Designing a minibinder for a bacterial CopC domain

How does a helix hold on to a surface where charged and greasy side chains lie next to each other? Our target, a bacterial CopC domain-containing protein, offers strands bearing arginine and lysine among valine, isoleucine and leucine, flanked by alanine-rich loops. A binder must cover the hydrocarbon without stranding the charges.

Target sequence: MQFMRMTGQALSIGLILSVLSVQALGHSALKGSFPAKGSELNVRPDTISLEFNGPVRLVKFELTVGGNKISTDFLAAAEPLGSYEISVGESSIGQFEADFSIIGADGHLVRDTLSFSVK

Starting minibinder, 91 residues: QKLTEKQLLVRAFDAFFSRFLKIIRAGKKPTADRRKRFAKLYEKNKAVRNAAQSFAGSSEEDKEDLATFFVPMFRAHGLGDVVDELLAEVQ

Co-folded model of the target and the binder:
């Protein structure tokens, strides 16, 4: 009796893995970040770090807290980099959202968002 | 209503790439100095070619980001004066 339920669980696991594979395809060239996507911090970061799978040109980086724009030291440059560190200006705590864009080595534009909170 | 600097850059690059690509796609060589100088960068740089070719079909938001790519690319390749000329023409 109990052995028949194990077969059903194996099928459910397969479906979960398929869904996770689809979600992974939604990420662009971003390999990692600090703060991590979806994280909650107790201390406001002085810098945001972006790491990419290869050299890219960061061409947009716009930071908000609760919908209010926060200044940064972002400047677009001609030379592509594999990673970027961007200084965060004075801000409140709350829900941070960084909207950024890159141009890959082949000249294609990719958009992504980094969200995190600070309490 | 005044245009932002990024919106002016978009207008400048839209006109410039539209004219440049029309010449190239017709199998012709550009004759104006600024288009001849850009042609050298275009021929050597895949990112520049692909970004220029996709510019006209891009949304306004994407065009602003592409313009932010082109300004430092032009300046780094001796085309900073071309950016300044194009901006002056659309103001």
């Amino acid at each position: 009796m109990q052995f028949m339920r194990m077969t059903g669980q194996a099928l459910s696991i397969g479906l979960i893995l398929s869904v996770l594979s689809v979600q992974a395809l939604g990420h662009s060239a971003l390999k990692g970040s600090f703060p991590a996507k979806g994280s909650e911090l107790n201390v406001r970061p002085d810098t945001i770090s972006l790491e990419f799978n290869g050299p890219v040109r960061l061409v947009k980086f716009e930071l908000t807290v609760g919908g209010n724009k926060i200044s940064t030291d972002f400047l677009a440059a001609a030379e592509p980099l594999g990673s970027y560190e961007i200084s965060v200006g004075e801000s409140s705590i709350g829900q941070f959202e960084a909207d950024f864009s890159i141009i890959g080595a082949d000249g294609h534009l990719v958009r992504d968002t980094l969200s995190f909170s600070v309490k | 209503q005044k245009l932002t600097e990024k919106q002016l850059l978009v207008r400048a690059f839209d006109a410039f790439f539209s004219r440049f690509l029309k010449i190239i796609r017709a199998g012709k060589k550009p004759t104006a100095d600024r288009r001849k100088r850009f042609a050298k960068l275009y021929e050597k740089n895949k990112a520049v070619r692909n970004a220029a070719q996709s510019f006209a079909g891009s949304s306004e938001e994407d065009k602003e980001d592409l313009a932010t790519f082109f300004v430092p690319m032009f300046r780094a390749h001796g085309l900073g004066d071309v950016v300044d000329e194009l901006l002056a023409e659309v103001q």

All structures and binding effects here are computed, and none is measured.

At the start, the binder's fourth helix makes most of the contacts. Its E61, D62 and D65 face the target's K60, L109 and R111, while its T68, F69, P72 and M73 cover the target's R57, V59, I103, A77 and A78. From the third helix, N50 hydrogen-bonds to the backbone of target D106. Each candidate mutates the binder and is compared with the parent sequence, the best design so far.

What happens with T68K and M73F together? The candidate underperforms badly in silico. In the parent, T68 rests on target V59 and M73 on target A78, but now no reliable complex is predicted. Lysine brings positive charge to an already basic surface, and phenylalanine is stiffer than methionine; either could be responsible.

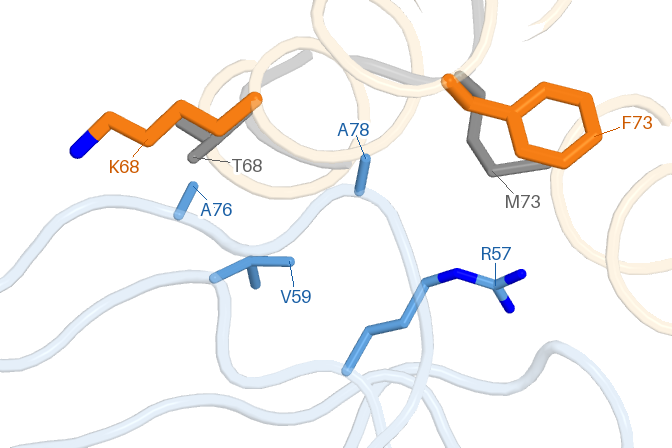
T68K and M73F near target R57, V59, A76 and A78, with old side chains gray, new ones orange and target residues blue. Dashes in these pictures mark polar contacts in a single prediction; a bond that most other predictions lack is treated as absent in the text.

How about D62E with M73N? Predicted affinity falls sharply. The longer acid keeps its contact with target L109 and its salt bridge to target R111, but polar N73 leaves target A78 and only grazes target R57. Binder E61 also loses its backbone hydrogen bond to R111, and binder D65 its salt bridge there, so keeping a charge does not guarantee keeping the surrounding network.

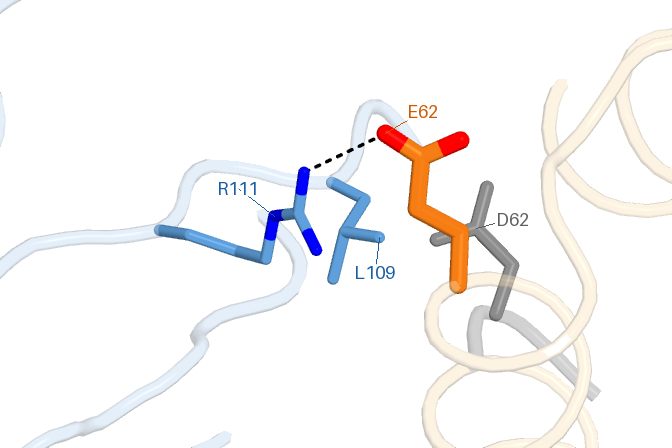
D62E beside target L109 and R111.

Moving to the third helix, what do K46H and A47G do? They underperform by a wide margin in silico. Binder K46 brushes target D106 in the parent, and A47 lightly meets target R57 and the stretch from G104 to G107. The candidate has no dependable pose. Glycine may loosen the helix, or histidine may be a poorer partner for aspartate.

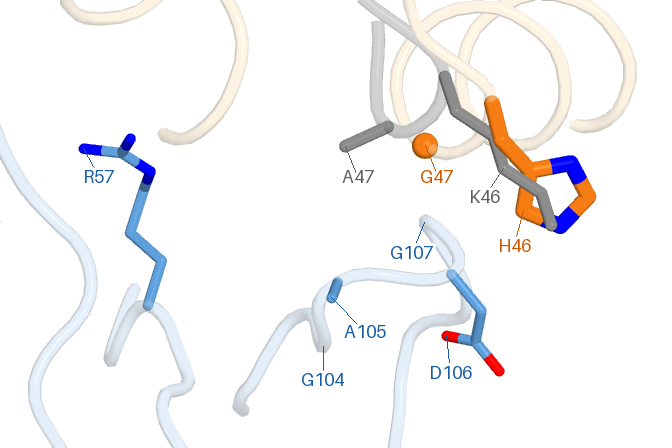
A47G and K46H with target R57 and G104 through G107.

Where does A52V with M73I lead? Predicted affinity falls. Position 52 makes no lasting target contact as either residue, while I73 lies against target R57 in place of methionine's contact with A78. Both new side chains branch close to the backbone, which helices tend to dislike, but their effects cannot be separated.

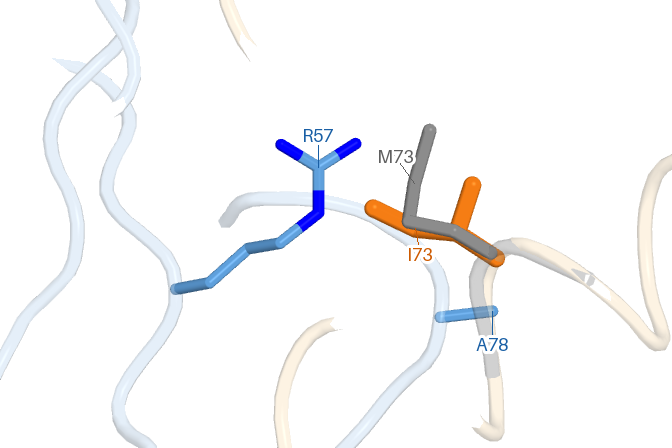
M73I near target R57 and A78, with the old binder laid onto the new pose.

And D65E with M73A? This candidate heavily underperforms in silico. Parent D65 is well connected: it lies against target K60 and L109, hydrogen-bonds to S101 and forms a salt bridge with R111. An extra methylene could misplace that carboxylate, while alanine at 73 may fall short of target A78. No trustworthy pose remains to tell us which matters.

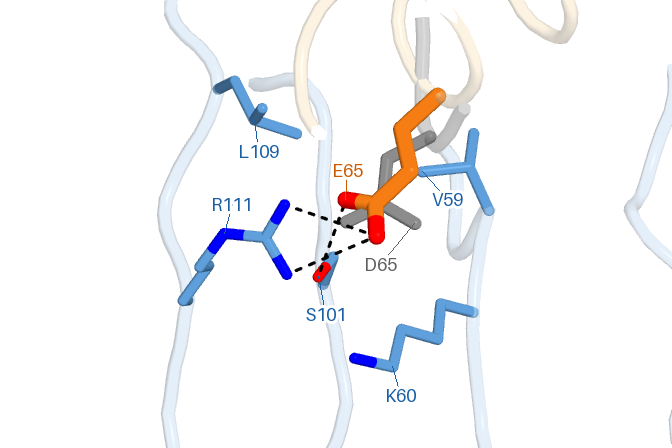
D65E among target V59, K60, S101, L109 and R111.

What follows from A51S and E61R? The pair underperforms in silico. Serine turns a faint touch on target G107 into a hydrogen bond with its backbone. Arginine keeps the packing and backbone hydrogen bond to target R111, but replaces the salt bridges to target K60 and R111 with like charges at close range. That repulsion plausibly outweighs the new bond.

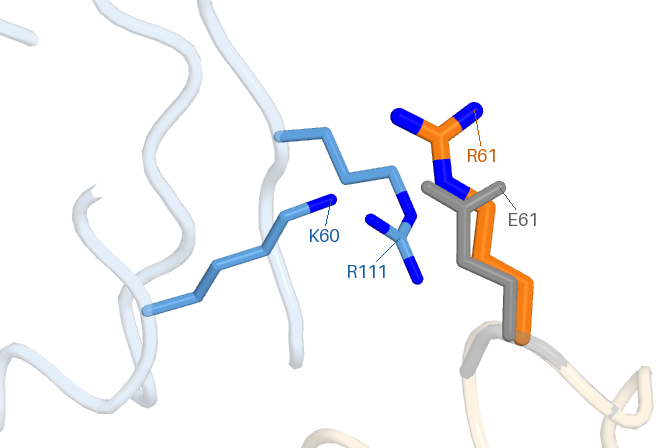
E61R next to target K60 and R111.

What does F69S do alone? It lowers predicted affinity. The phenyl ring covers target R57 and I103, whereas serine touches target V59 and makes a backbone hydrogen bond to R57. The interface rearranges: binder L66 meets target I103 and L109, and binder K6 pairs with target E62, while binder T68 and M73 lose V59 and A78. These new contacts apparently cannot replace the ring.

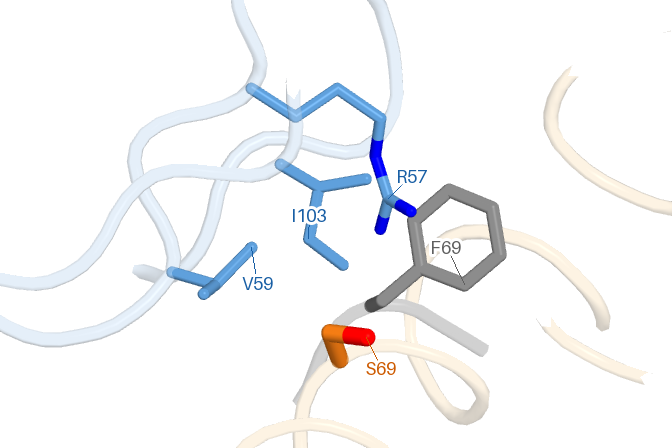
F69S with target R57, V59 and I103.

What should we expect from Q7E and F55W? The candidate outperforms in silico and becomes the parent sequence. Neither position, in the first and third helices respectively, holds a steady target contact before or after, so contacts do not explain the gain. Better packing within the binder or a more negative overall charge might contribute.

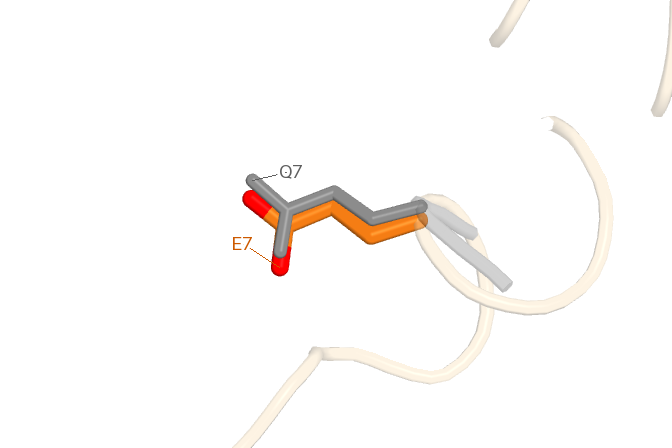
Q7E, with no target residue close enough to draw.

Next, how do K29E and N45D fare? Predicted affinity rises, and both mutations are carried forward. These loop positions have no persistent contact with the target in either form. Both changes make the binder more negative, which may suit a basic site at long range, though that is only an inference.

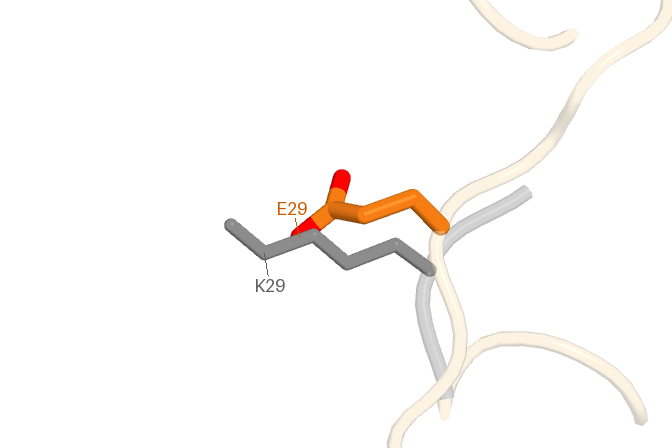
K29E, with no target residue near enough to appear.

What comes of A47G with D65V? Predicted affinity drops steeply, and no convincing pose is found. Valine cannot reproduce aspartate's hydrogen bond to target S101 or its salt bridge to target R111. Glycine, meanwhile, removes the methyl group beside target G104 to G107. Either loss could be enough.

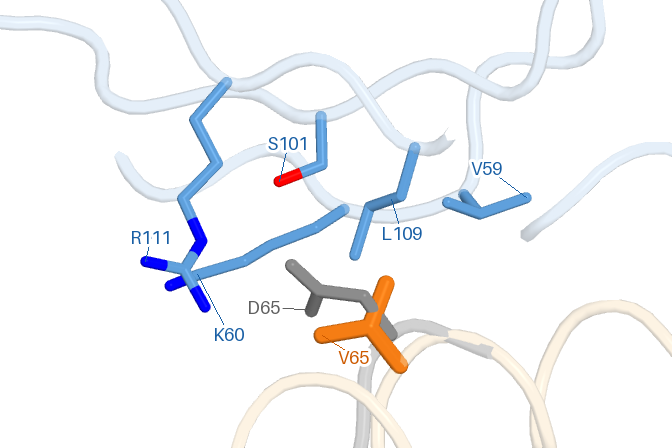
D65V among target V59, K60, S101, L109 and R111.

How does the binder respond to N50S and F69Y? It underperforms severely in silico. Serine keeps the hydrogen bond to the backbone of target D106 and adds contact with G107, and tyrosine still covers target R57 and I103. Binder M73 does lose target A78, but such modest changes hardly explain so large a decline, and neither mutation is isolated.

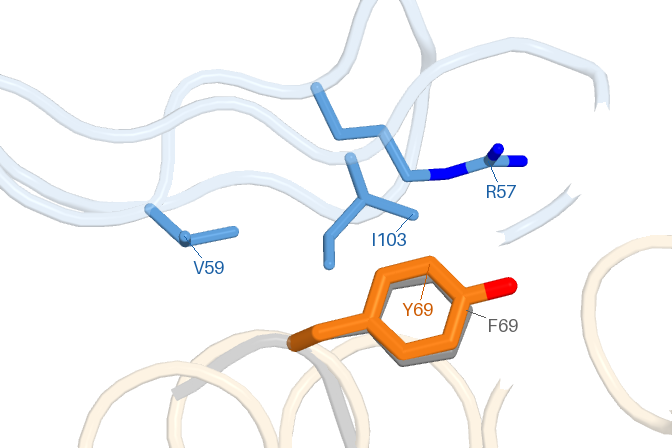
F69Y with target R57, V59 and I103.

Then what about F69L by itself? Predicted affinity falls a long way. Leucine still touches target R57 and I103, and contacts even appear elsewhere: binder K6 and D45 form salt bridges with target E62 and R57, and binder D65 meets target V59. The contacts do not account for the result. Perhaps the site prefers phenylalanine's flat, unsubstituted ring, though greasiness alone cannot be the rule, since serine costs less than leucine against its own parent.

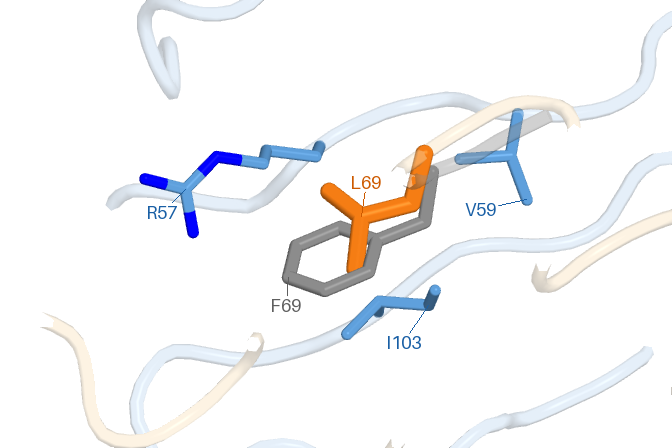
F69L with target R57, V59 and I103.

What difference does the single hydroxyl of A47S make? The candidate greatly underperforms in silico. Alanine's light contacts with target R57 and G104 to G107 give way to a hydrogen bond with R57. A polar group in this close space may cost more in lost water than the bond repays, and serine also favors a helix less than alanine does.

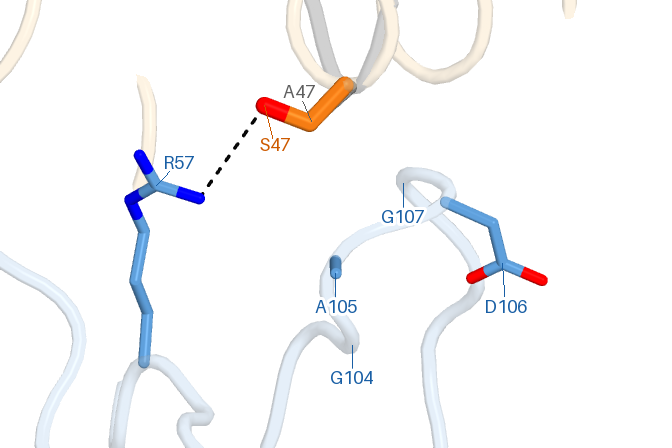
A47S with target R57 and G104 through G107.

What if we take A47F with N50R? There is a large fall in predicted affinity. The ring presses on target V56, R57, P80, I103, G104 and A105, while arginine lies against target D106 without asparagine's hydrogen bond. Binder D45, S54 and D65 gain polar contacts, but binder E61 loses its bridge to target K60, T68 loses target V59 and P72 loses target A78. The added bulk may shift the fourth helix out of place.

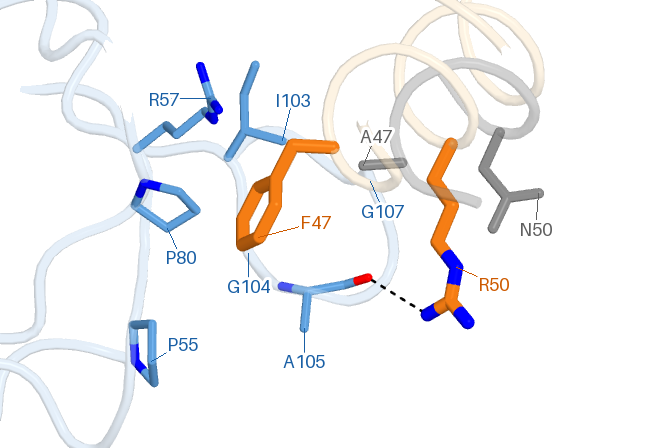
A47F and N50R with target P55, R57, P80, I103, G104, A105 and G107.

How do M73I and A76P work out? Together they underperform markedly in silico. In this parent, M73 touches both target R57 and A78, and isoleucine keeps only R57. Binder position 76 just skims target A78 either way, but proline lacks the backbone NH that a helix needs and may distort it.

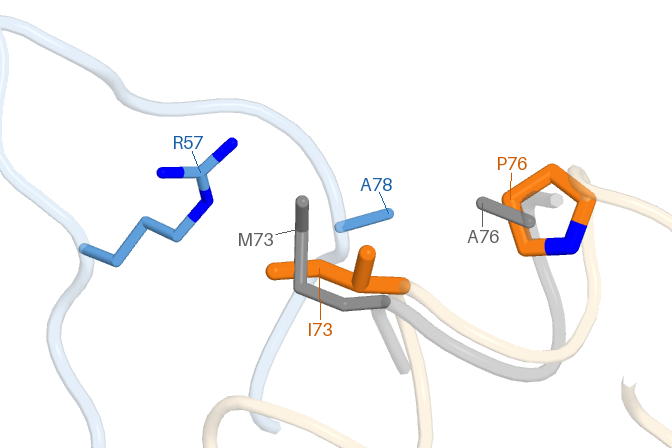
M73I and A76P near target R57 and A78.

What is the effect of P72V? Predicted affinity rises, making this candidate the parent sequence. Proline touches target A77 and A78; valine keeps them and reaches target A76, while binder D65 adds packing against target S101. This mutation stands alone, so it earns the credit. Valine probably covers the alanine loop more fully, and it restores a backbone NH to the helix.

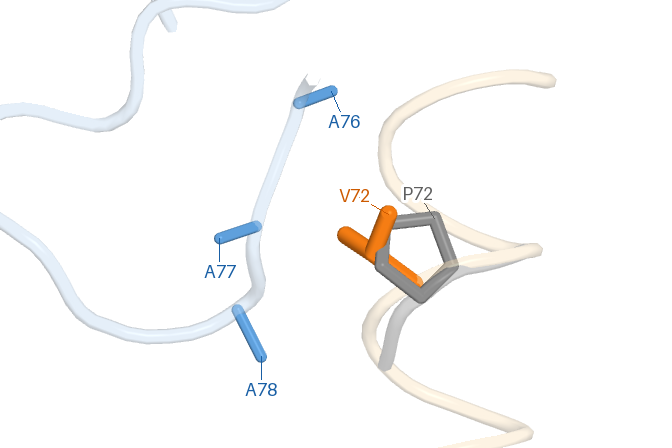
P72V against target A76, A77 and A78, with the old binder laid onto the new pose.

What do we get from D62E with V72G? The candidate strongly underperforms in silico. Glycine gives up the packing on target A76 to A78, leaving only a slight touch on A78. E62 stays on target L109 but loses the salt bridge to target R111, and binder E61 loses its backbone hydrogen bond there. Both ends of the contact surface suffer, so neither mutation takes the blame alone.

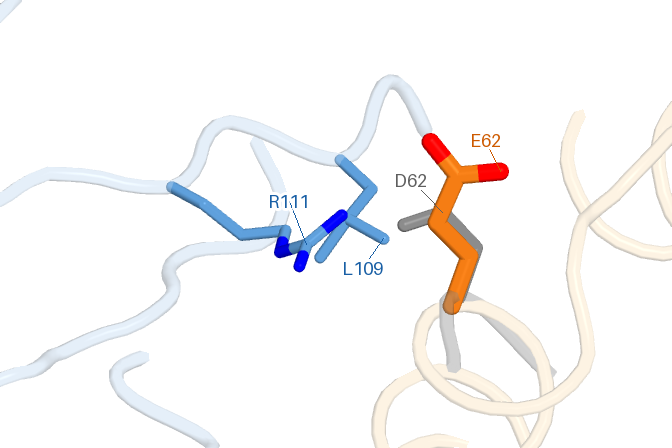
D62E beside target L109 and R111.

The best design overall therefore carries Q7E, K29E, N45D, F55W and P72V. It far outperforms the starting sequence in silico, with a confidently modelled interface.

Final sequence: QKLTEKELLVRAFDAFFSRFLKIIRAGKEPTADRRKRFAKLYEKDKAVRNAAQSWAGSSEEDKEDLATFFVVMFRAHGLGDVVDELLAEVQ

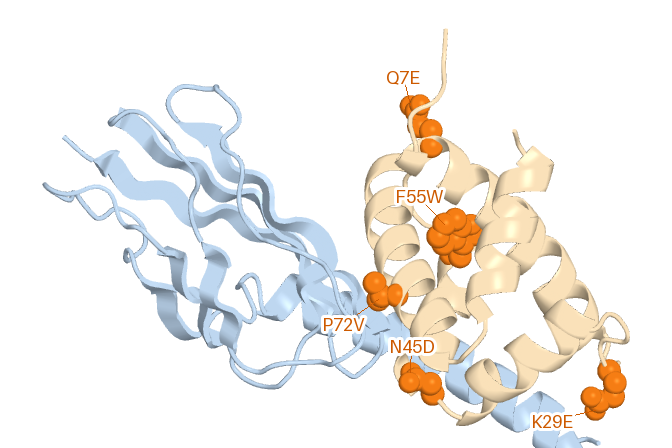
The final complex, with the target pale blue, the binder pale orange and side chains that differ from the start as orange spheres.

So what does this target want? The predictions favor acids facing target R111 and K60: binder E61, D62 and D65, with D65 also hydrogen-bonding to target S101. They favor T68 on target V59, phenylalanine at 69 over R57 and I103, valine at 72 against the alanine loop, and methionine at 73 reaching R57 and A78. On the third helix they favor a small, nonpolar A47, with K46 and N50 meeting target D106. Extra negative charge away from the interface accompanies gains, though it is never isolated.

The predictions argue against replacing F69 or A47, where even conservative single mutations are costly. With less certainty, because these changes come in pairs, they also disfavor positive charge at 61 or 68, longer acids at 62 or 65, a nonpolar residue at 65, replacing N50 or M73, and introducing glycine or proline into the contacting helices. Throughout, an added contact is no assurance of higher predicted affinity.